A minibinder for PhoP, substitution by substitution

We began with a helical minibinder of 93 residues, modelled with its first two helices lying against the target, the OmpR-family response regulator PhoP from Williamwhitmania taraxaci. Every structure here, and every gain, loss or tie in binding, was computed rather than measured.

The target sequence was: MVNLAEIIFKRLTVSKSILVIDDSITNLVLLEAVMEEEGYKTILATGVTEGLKIMRSQMPALVLLDLLMPKNSGIDFLEAIANDKQIKDIPVFVITAAVQEEYQHKVIELGAKEFFTKPIDLKKLITRVKTII

The starting binder was: SERFEENLIEYKRAVYRRLLRELREELNGEEAEEALAIAQEAPQSDLIEVLRAIGQEFGALEDLQEIADEFEKIDRKGPDLTDEEWEEIIRRL

Here is the predicted structure of the unmutated complex.
């Protein structure tokens, strides 16, 4: 019989997972280190196909998405999520160097929860992550 | 090779973990935010440039320049290093 105190302790210490999608390994590991220091488990993906597979198999609590990846735009990723009943409700924060208002409006219209421009205000990002998950 | 790429990723993870630990321990909040902004602005997100820039800007973190020097050597020798050598290098971070 599992000890009740162990169950409660495990629930209090179980990390929520954050999927980070960026085609730059250096950006991925920076965000991984930042989120792990805040107590979150991270999962890294370098592209949209891998990211979608992880979302369906692991159901992360949040996705941090780099919008302007070379081969697969973040727009395509948001559209795929919106059309997938299993994963459409997973919150997505879009992080991008793109500053055009049209892109910002489009990503929010496609269901992005929040939008951050590079270089990321990491303190603000962490605050928003803790608020949402 | 695939093995080299995996070891390099693990090394970069260890370096960033060390960087964040030192920022927390050696800098106040405003200074740590400035250091992290430097880390994001480096061209190509080059870890060597990140370490050197932060180590130059913050004297309490000058040991990061030594880590950058070591990474330059590893970057040149990396395909020739054994898994045991990689583990030792990572362990010392």
């Amino acid at each position: 019989m599992v000890n009740l105190a162990e169950i409660i302790f495990k629930r209090l210490t179980v990390s929520k997972s954050i999927l980070v999608i960026d085609d730059s390994i250096t950006n991925l590991v920076l965000l991984e280190a930042v989120m792990e220091e805040e107590g979150y488990k991270t999962i890294l993906a370098t592209g949209v196909t891998e990211g979608l597979k992880i979302m369906r198999s692991q159901m992360p609590a949040l996705v941090l998405l780099d919008l302007l990846m070379p081969k697969n735009s973040g727009i395509d990723f948001l559209e795929a999520i919106a059309n997938d009943k299993q994963i459409k409700d997973i919150p997505v924060f879009v992080i991008t160097a793109a500053v055009q208002e049209e892109y910002q409006h489009k990503v929010i219209e496609l269901g992005a929860k929040e939008f951050f421009t590079k270089p990321i205000d990491l303190k603000k990002l962490i605050t928003r992550v803790k608020t949402i998950i | 090779s695939e093995r080299f790429e995996e070891n390099l990723i693990e090394y970069k993870r260890a370096v960033y973990r060390r960087l964040l630990r030192e920022l927390r321990e050696e800098l106040n909040g405003e200074e740590a935010e400035e250091a992290l902004a430097i880390a994001q602005e480096a061209p190509q997100s080059d870890l060597i440039e990140v370490l050197r820039a932060i180590g130059q800007e913050f004297g309490a973190l000058e040991d990061l320049q030594e880590i950058a020097d070591e990474f330059e050597k590893i970057d040149r020798k990396g395909p020739d290093l054994t898994d045991e050598e990689w583990e030792e290098i990572i362990r010392r971070l």

Along the binder's first helix, I9, Y16 and L20 covered a largely hydrophobic strip of the target made of I25, T26, V29, L30, A33 and V34. Beside them, binder R13, R17 and R24 formed salt bridges with target E32, E36 and E37. The second helix reached the target's segment from P119 to K123, where binder Q40 hydrogen-bonded to the backbone. A script chose the substitutions, and each step was compared with the working design, meaning the best one so far.

Step 1 was I9A, at an isoleucine that rested on target I25. The predicted consequence was much weaker binding. The variant could not be placed reliably on the target, perhaps because alanine was too short to cover I25.

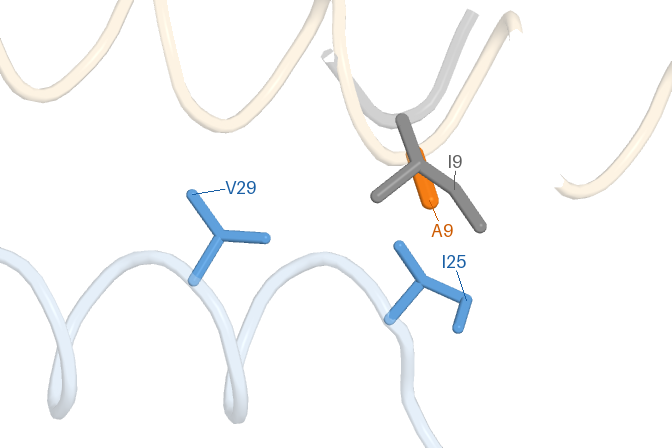
Binder substitution I9A near target I25 and V29, with the old side chain in gray, the new one in orange and target residues in blue. Here and below, any dashes link polar atoms that lie close in one sampled model; the text follows the consensus of the predictions, so the two can differ.

Step 2 was L20M/R24Y/E33K/E41Q. Binder L20 had touched target A33 and V34, R24 and E33 had paired with target E37 and K123, and E41 had met target P119. Against the working design, its computed binding was judged worse. No dependable complex emerged. Giving up salt bridges and putting a lysine near target K123 were plausible costs, though neither was tested alone.

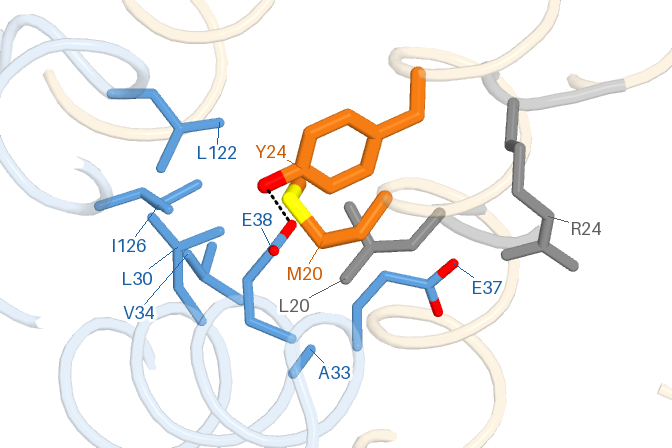
L20M and R24Y near target A33, V34 and E37.

Step 3, A39L/A42S/P43M/D63P, changed three residues in the second helix and one in the fourth, none in steady contact with the target. Our calculations indicated that it strongly favored complex formation, and it became the working design. The new L39 lay against target L30 and L122, and M43 against target N27, L30 and I120. Binder S42 only grazed the surface, and P63 stayed clear. Filling the hydrophobic space around target L30 probably helped, as might removing a helical proline, but the credit belonged to the set.

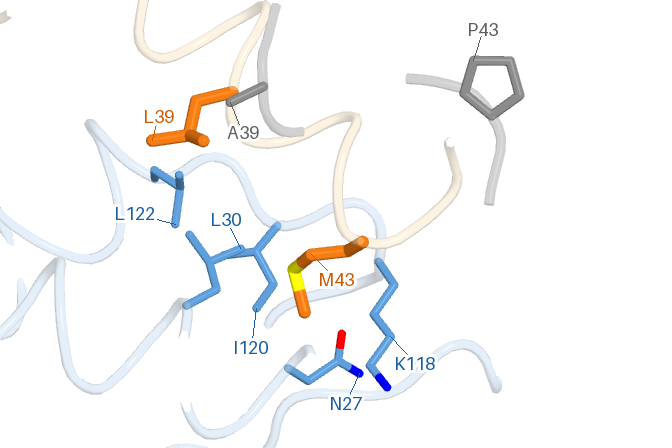
P43M and A39L near target N27, L30, I120 and L122, with the old binder overlaid on the new pose.

Step 4 was Y16A/L20M/L39F/S42W. Binder Y16 had covered target T26, V29 and L30, and L20 target A33, V34 and E37, while L39 and S42 sat as just described. Afterward, the binder was predicted to hold on more loosely than the working design. M20 kept the leucine's partners, but A16 reached only target V29, F39 only target L30, and W42 nothing consistently. Extra bulk on the second helix apparently did not make up for the lost coverage.

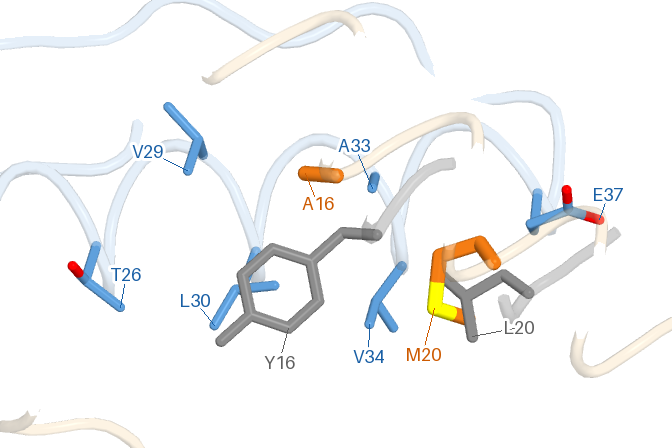
L20M and Y16A near target V29, L30, A33 and V34.

Step 5, Y16F/L39W, revisited two residues that shared target L30. In the calculations, binding worsened sharply, and the binder found no convincing position. The missing tyrosine hydroxyl or an oversized tryptophan could each have been responsible.

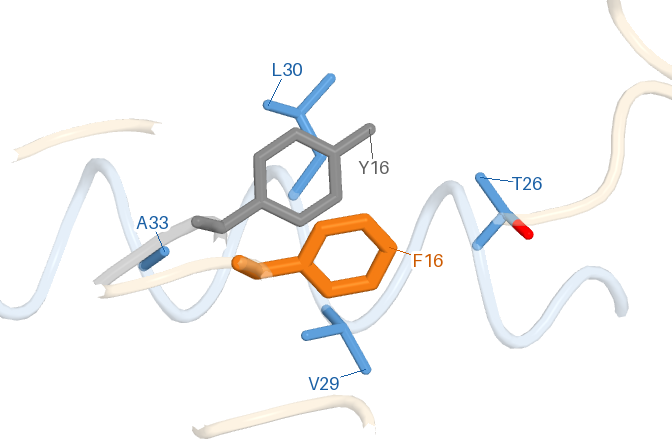
Y16F near target T26, V29, L30 and A33.

Step 6, Y16E, changed only the tyrosine lying over target T26, V29 and L30. Its modelled binding was judged far worse than the working design's, with no reliable arrangement of the pair. Glutamate likely imposed a double cost, removing a broad ring and bringing a charge onto nonpolar surface.

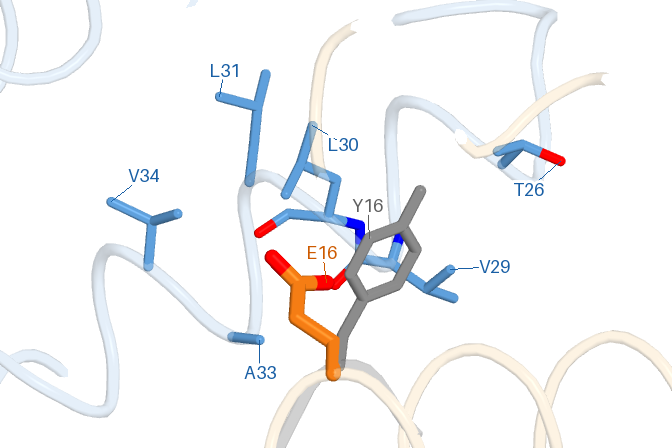
Y16E overlaid on the earlier pose, near target T26, V29 and L30.

Step 7, E33A/M43P, replaced the glutamate paired with target K123 and the methionine touching target N27, L30 and I120. Our calculations indicated that it strongly disfavored complex formation. Neither new residue kept a steady contact, and binder Q40 lost its hold on target L122 while gaining a hydrogen bond to target I120. Proline may also have distorted the helix, though its effect could not be separated from the lost salt bridge.

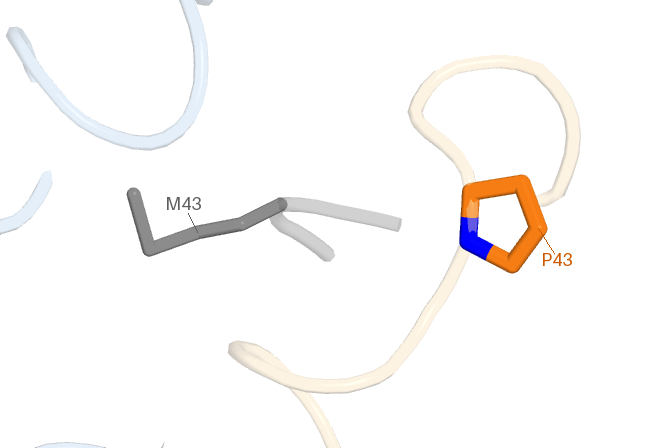
M43P, with the old binder overlaid on the new pose and no target residue close enough to draw.

Step 8 was I9V/S42T, where the isoleucine met target I25 and the serine brushed target T26 and L30. The resulting binder was expected to hold on about as tightly as the working design, which stayed in place. V9 still reached target I25, while T42 made no lasting contact. Valine seemed to preserve enough of the branched hydrocarbon that alanine had lacked.

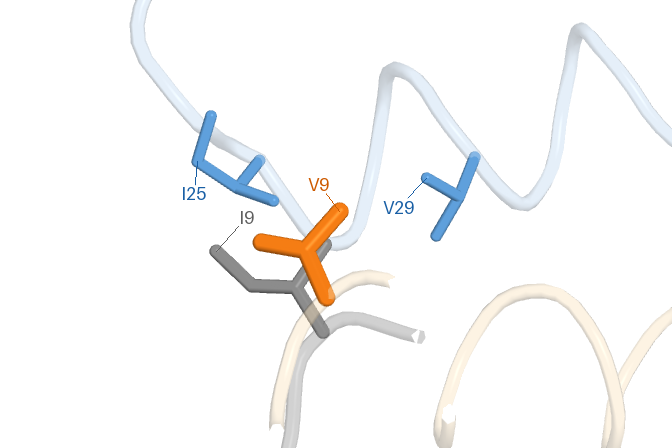
I9V near target I25 and V29.

Step 9, Y16R/L19K/I38L/M43S, altered the tyrosine and methionine flanking target L30, plus two residues without regular target partners. The computed consequence was a large loss of binding, and no trustworthy complex was found. Charged or small polar side chains probably suited this hydrophobic patch poorly, although no single substitution could be blamed.

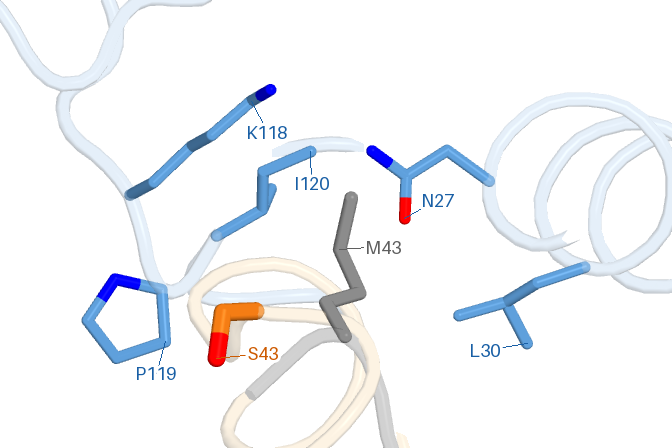
M43S overlaid on the earlier pose, near target N27, L30 and I120.

Step 10 was E22L, at a first-helix glutamate with no steady target contact. Compared with the working design, its predicted binding was judged better, and the substitution was carried forward. Leucine did not engage the target either, so the contacts did not explain the gain. An effect on the binder's own fold was one possibility.

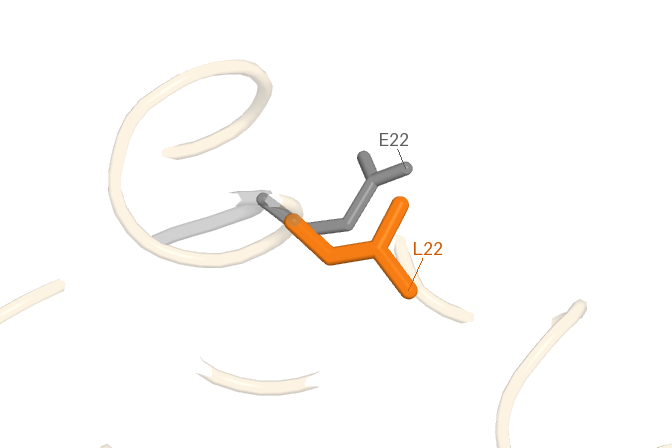
E22L, with no target residue close enough to draw.

Step 11, L23A/M43P, changed a leucine outside the interface and the methionine lying on target N27, L30 and I120. Our calculations indicated that the pair weighed heavily against complex formation, leaving the binder's position uncertain. Both variants that restored proline at 43 had now fared badly, which suggested that methionine mattered, though each carried a second change.

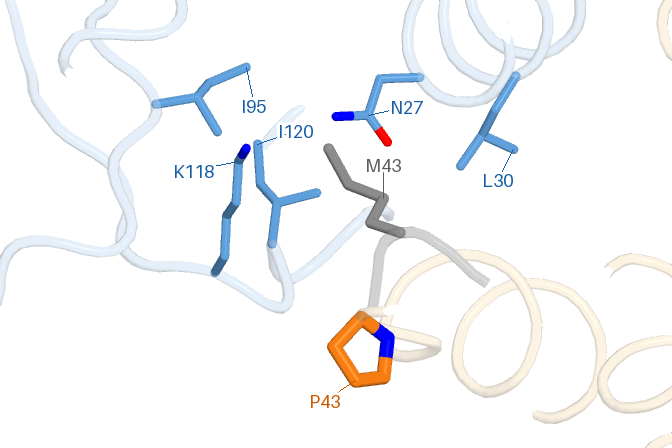
M43P overlaid on the earlier pose, near target N27, L30 and I120.

Step 12 was K12L/I54L. Binder K12 had hydrogen-bonded to target T26, while I54, in the third helix, had no regular target partner. After these substitutions, the binder was predicted to hold on more tightly, and it became the working design. L12 spread across target I25, T26 and V29, whereas L54 remained off the interface. Binder E5 and L8 picked up target I25, I9 shifted to target V29, and R17 lost its salt bridge to target E36. Better coverage of the hydrophobic strip seemed the likeliest benefit, although I54L may have contributed.

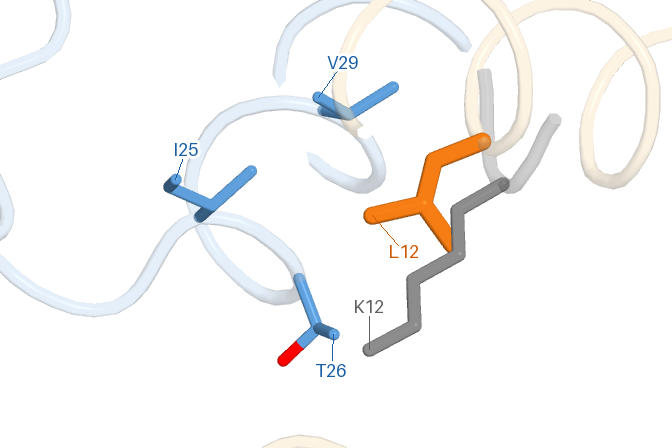
K12L near target I25, T26 and V29.

Step 13 was I9Y/Y16L/Q40W/Q44V. Binder I9 now touched target V29, while Y16, Q40 and Q44 all hydrogen-bonded to the target's backbone: the tyrosine at T26, the first glutamine at I120 and L122, and the second at K118. Predicted binding fell steeply, and the model settled on no clear placement. Leucine and valine side chains could not supply such bonds, and the new aromatic rings may have crowded the interface.

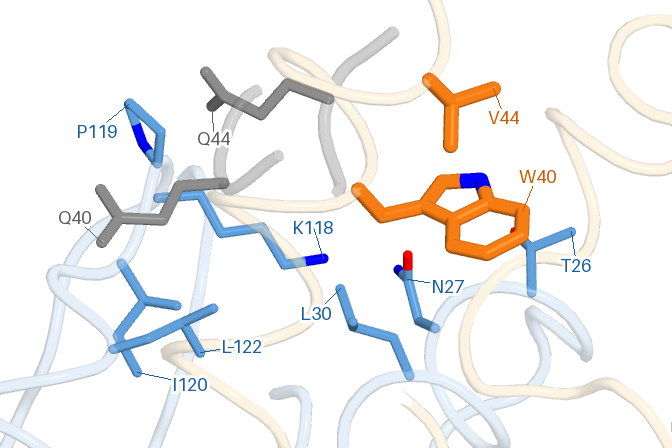
Q40W and Q44V overlaid on the earlier pose, near target K118, P119, I120 and L122.

Step 14, L12A, shortened the leucine spanning target I25, T26 and V29. Its computed binding was judged far worse than the working design's. Alanine only skimmed target V29, binder L8 left target I25, and Y16 lost its hydrogen bond to target T26. This lone substitution showed the leucine's importance in the model, probably both for covering the strip and for seating its neighbors.

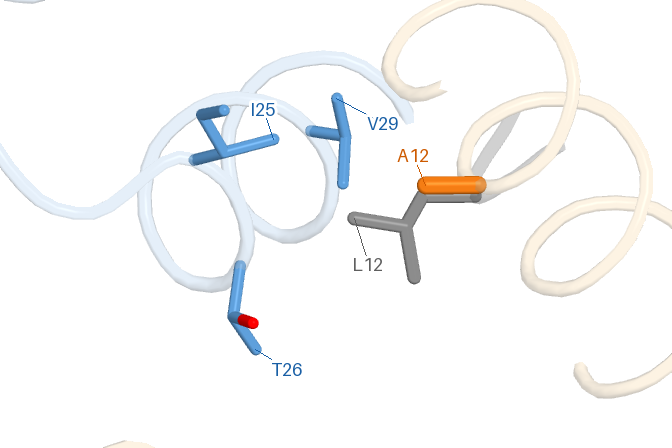
L12A near target I25, T26 and V29.

Step 15 was S42I, at a serine in glancing contact with target N27 and L30. Our calculations indicated that it was roughly neutral toward complex formation, and it was not kept. I42 settled on target L30, but binder L39 lost that same partner and M43 lost target I120. The new contact seemed to come at the expense of existing ones.

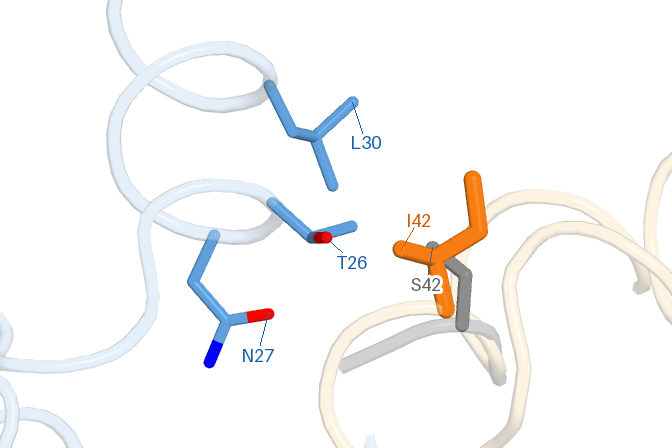
S42I near target T26, N27 and L30.

Step 16 was A68V, at a fourth-helix alanine away from the interface. Afterward, the binder was expected to hold on much more loosely than the working design. Valine made no steady target contact either, yet the first helix changed partners, with L8 and L12 losing target I25 and I9 regaining it. Direct contacts offered no explanation, but the branched side chain may have disturbed how the binder's helices fitted together.

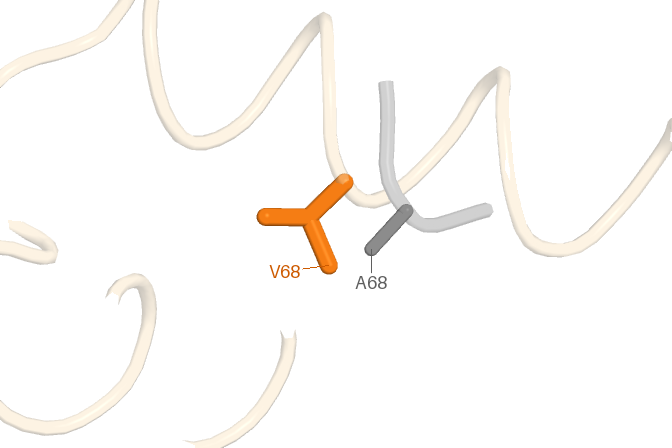
A68V, with the old binder overlaid on the new pose and no target residue close enough to draw.

Step 17 was L12E/R13Q/L39V/L47F. Binder L12 had covered target I25, T26 and V29, and R13 had touched target V29 and paired with target E32. L39 had rested on target L30, and L47 had grazed target T26. The predicted result was far poorer binding, without a credible bound arrangement. A charge on the hydrophobic strip, a missing salt bridge and a shorter side chain at 39 could all have contributed.

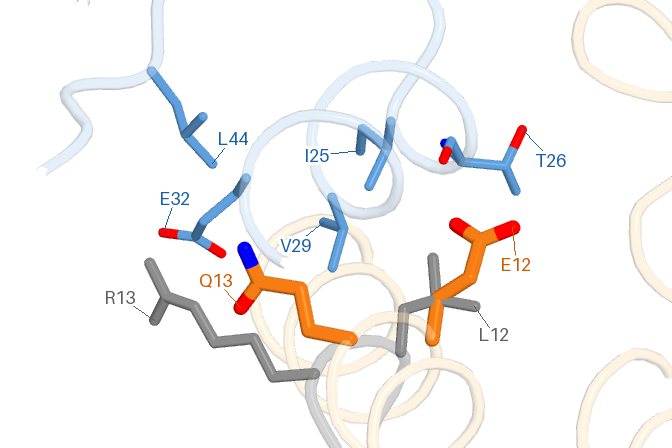
R13Q and L12E overlaid on the earlier pose, near target I25, T26, V29 and E32.

Step 18, L39I/Q40Y, changed the leucine on target L30 and the glutamine bonded to the backbone of target I120 and L122. Against the working design, its modelled binding was judged far worse. I39 scarcely reached target L30, while Y40 lay against target N27, L30, L31 and I120 without those hydrogen bonds. The ring's new contacts apparently could not replace what the original pair had supplied.

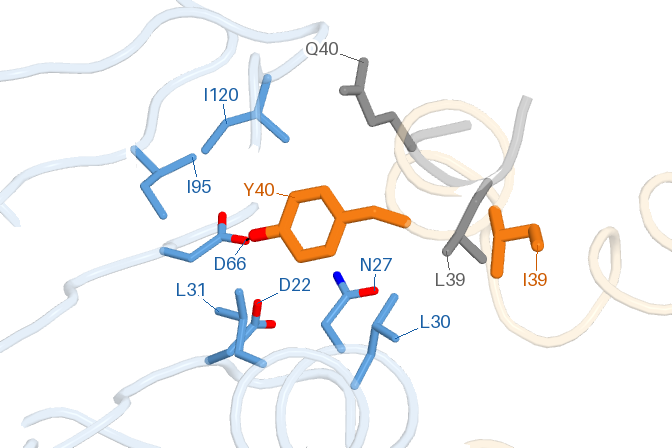
Q40Y and L39I near target N27, L30, L31 and I120, with the old binder overlaid on the new pose.

The best design overall was therefore the one from step 12, carrying K12L/E22L/A39L/A42S/P43M/I54L/D63P. It was predicted to bind far better than the starting design, and its interface was modelled with confidence.

Its sequence was: SERFEENLIEYLRAVYRRLLRLLREELNGEEAEEALAILQESMQSDLIEVLRALGQEFGALEPLQEIADEFEKIDRKGPDLTDEEWEEIIRRL

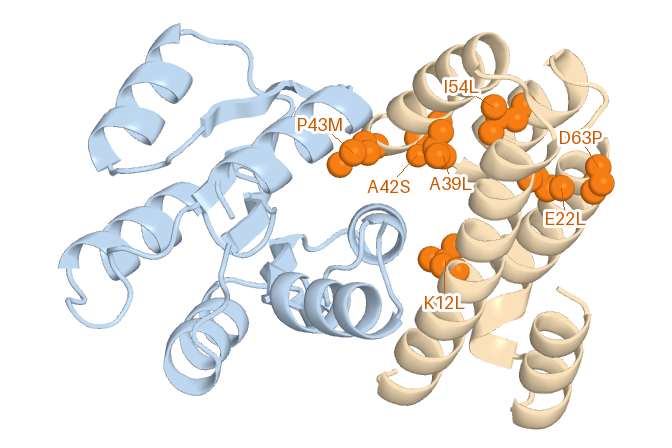
The whole final complex, with the target in pale blue, the binder in pale orange and side chains that differ from the start as orange spheres.

Taken together, the predictions favored a binder that covered the target's hydrophobic strip from I25 to A33. On the binder's first helix, the clearest evidence supported leucine at 12, tyrosine at 16 and a branched nonpolar residue at 9, where valine appeared to serve as well as isoleucine. On the second helix, they favored leucine at 39 and flexible methionine at 43 around target L30, with glutamines at 40 and 44 bonding to the target's backbone between K118 and L122. Binder R13, R24 and E33 supplied salt bridges to target E32, E37 and K123. The second-helix and salt-bridge preferences were less certain, since they rested on combined substitutions.

Binder position 42 tolerated threonine or isoleucine without predicted gain. The calculations argued against alanine at 9 or 12, charge facing the hydrophobic strip and, more tentatively, proline at 43 or aromatic bulk at 39 and 40. Even away from the interface they had preferences, favoring leucine over glutamate at binder position 22 and alanine over valine at 68.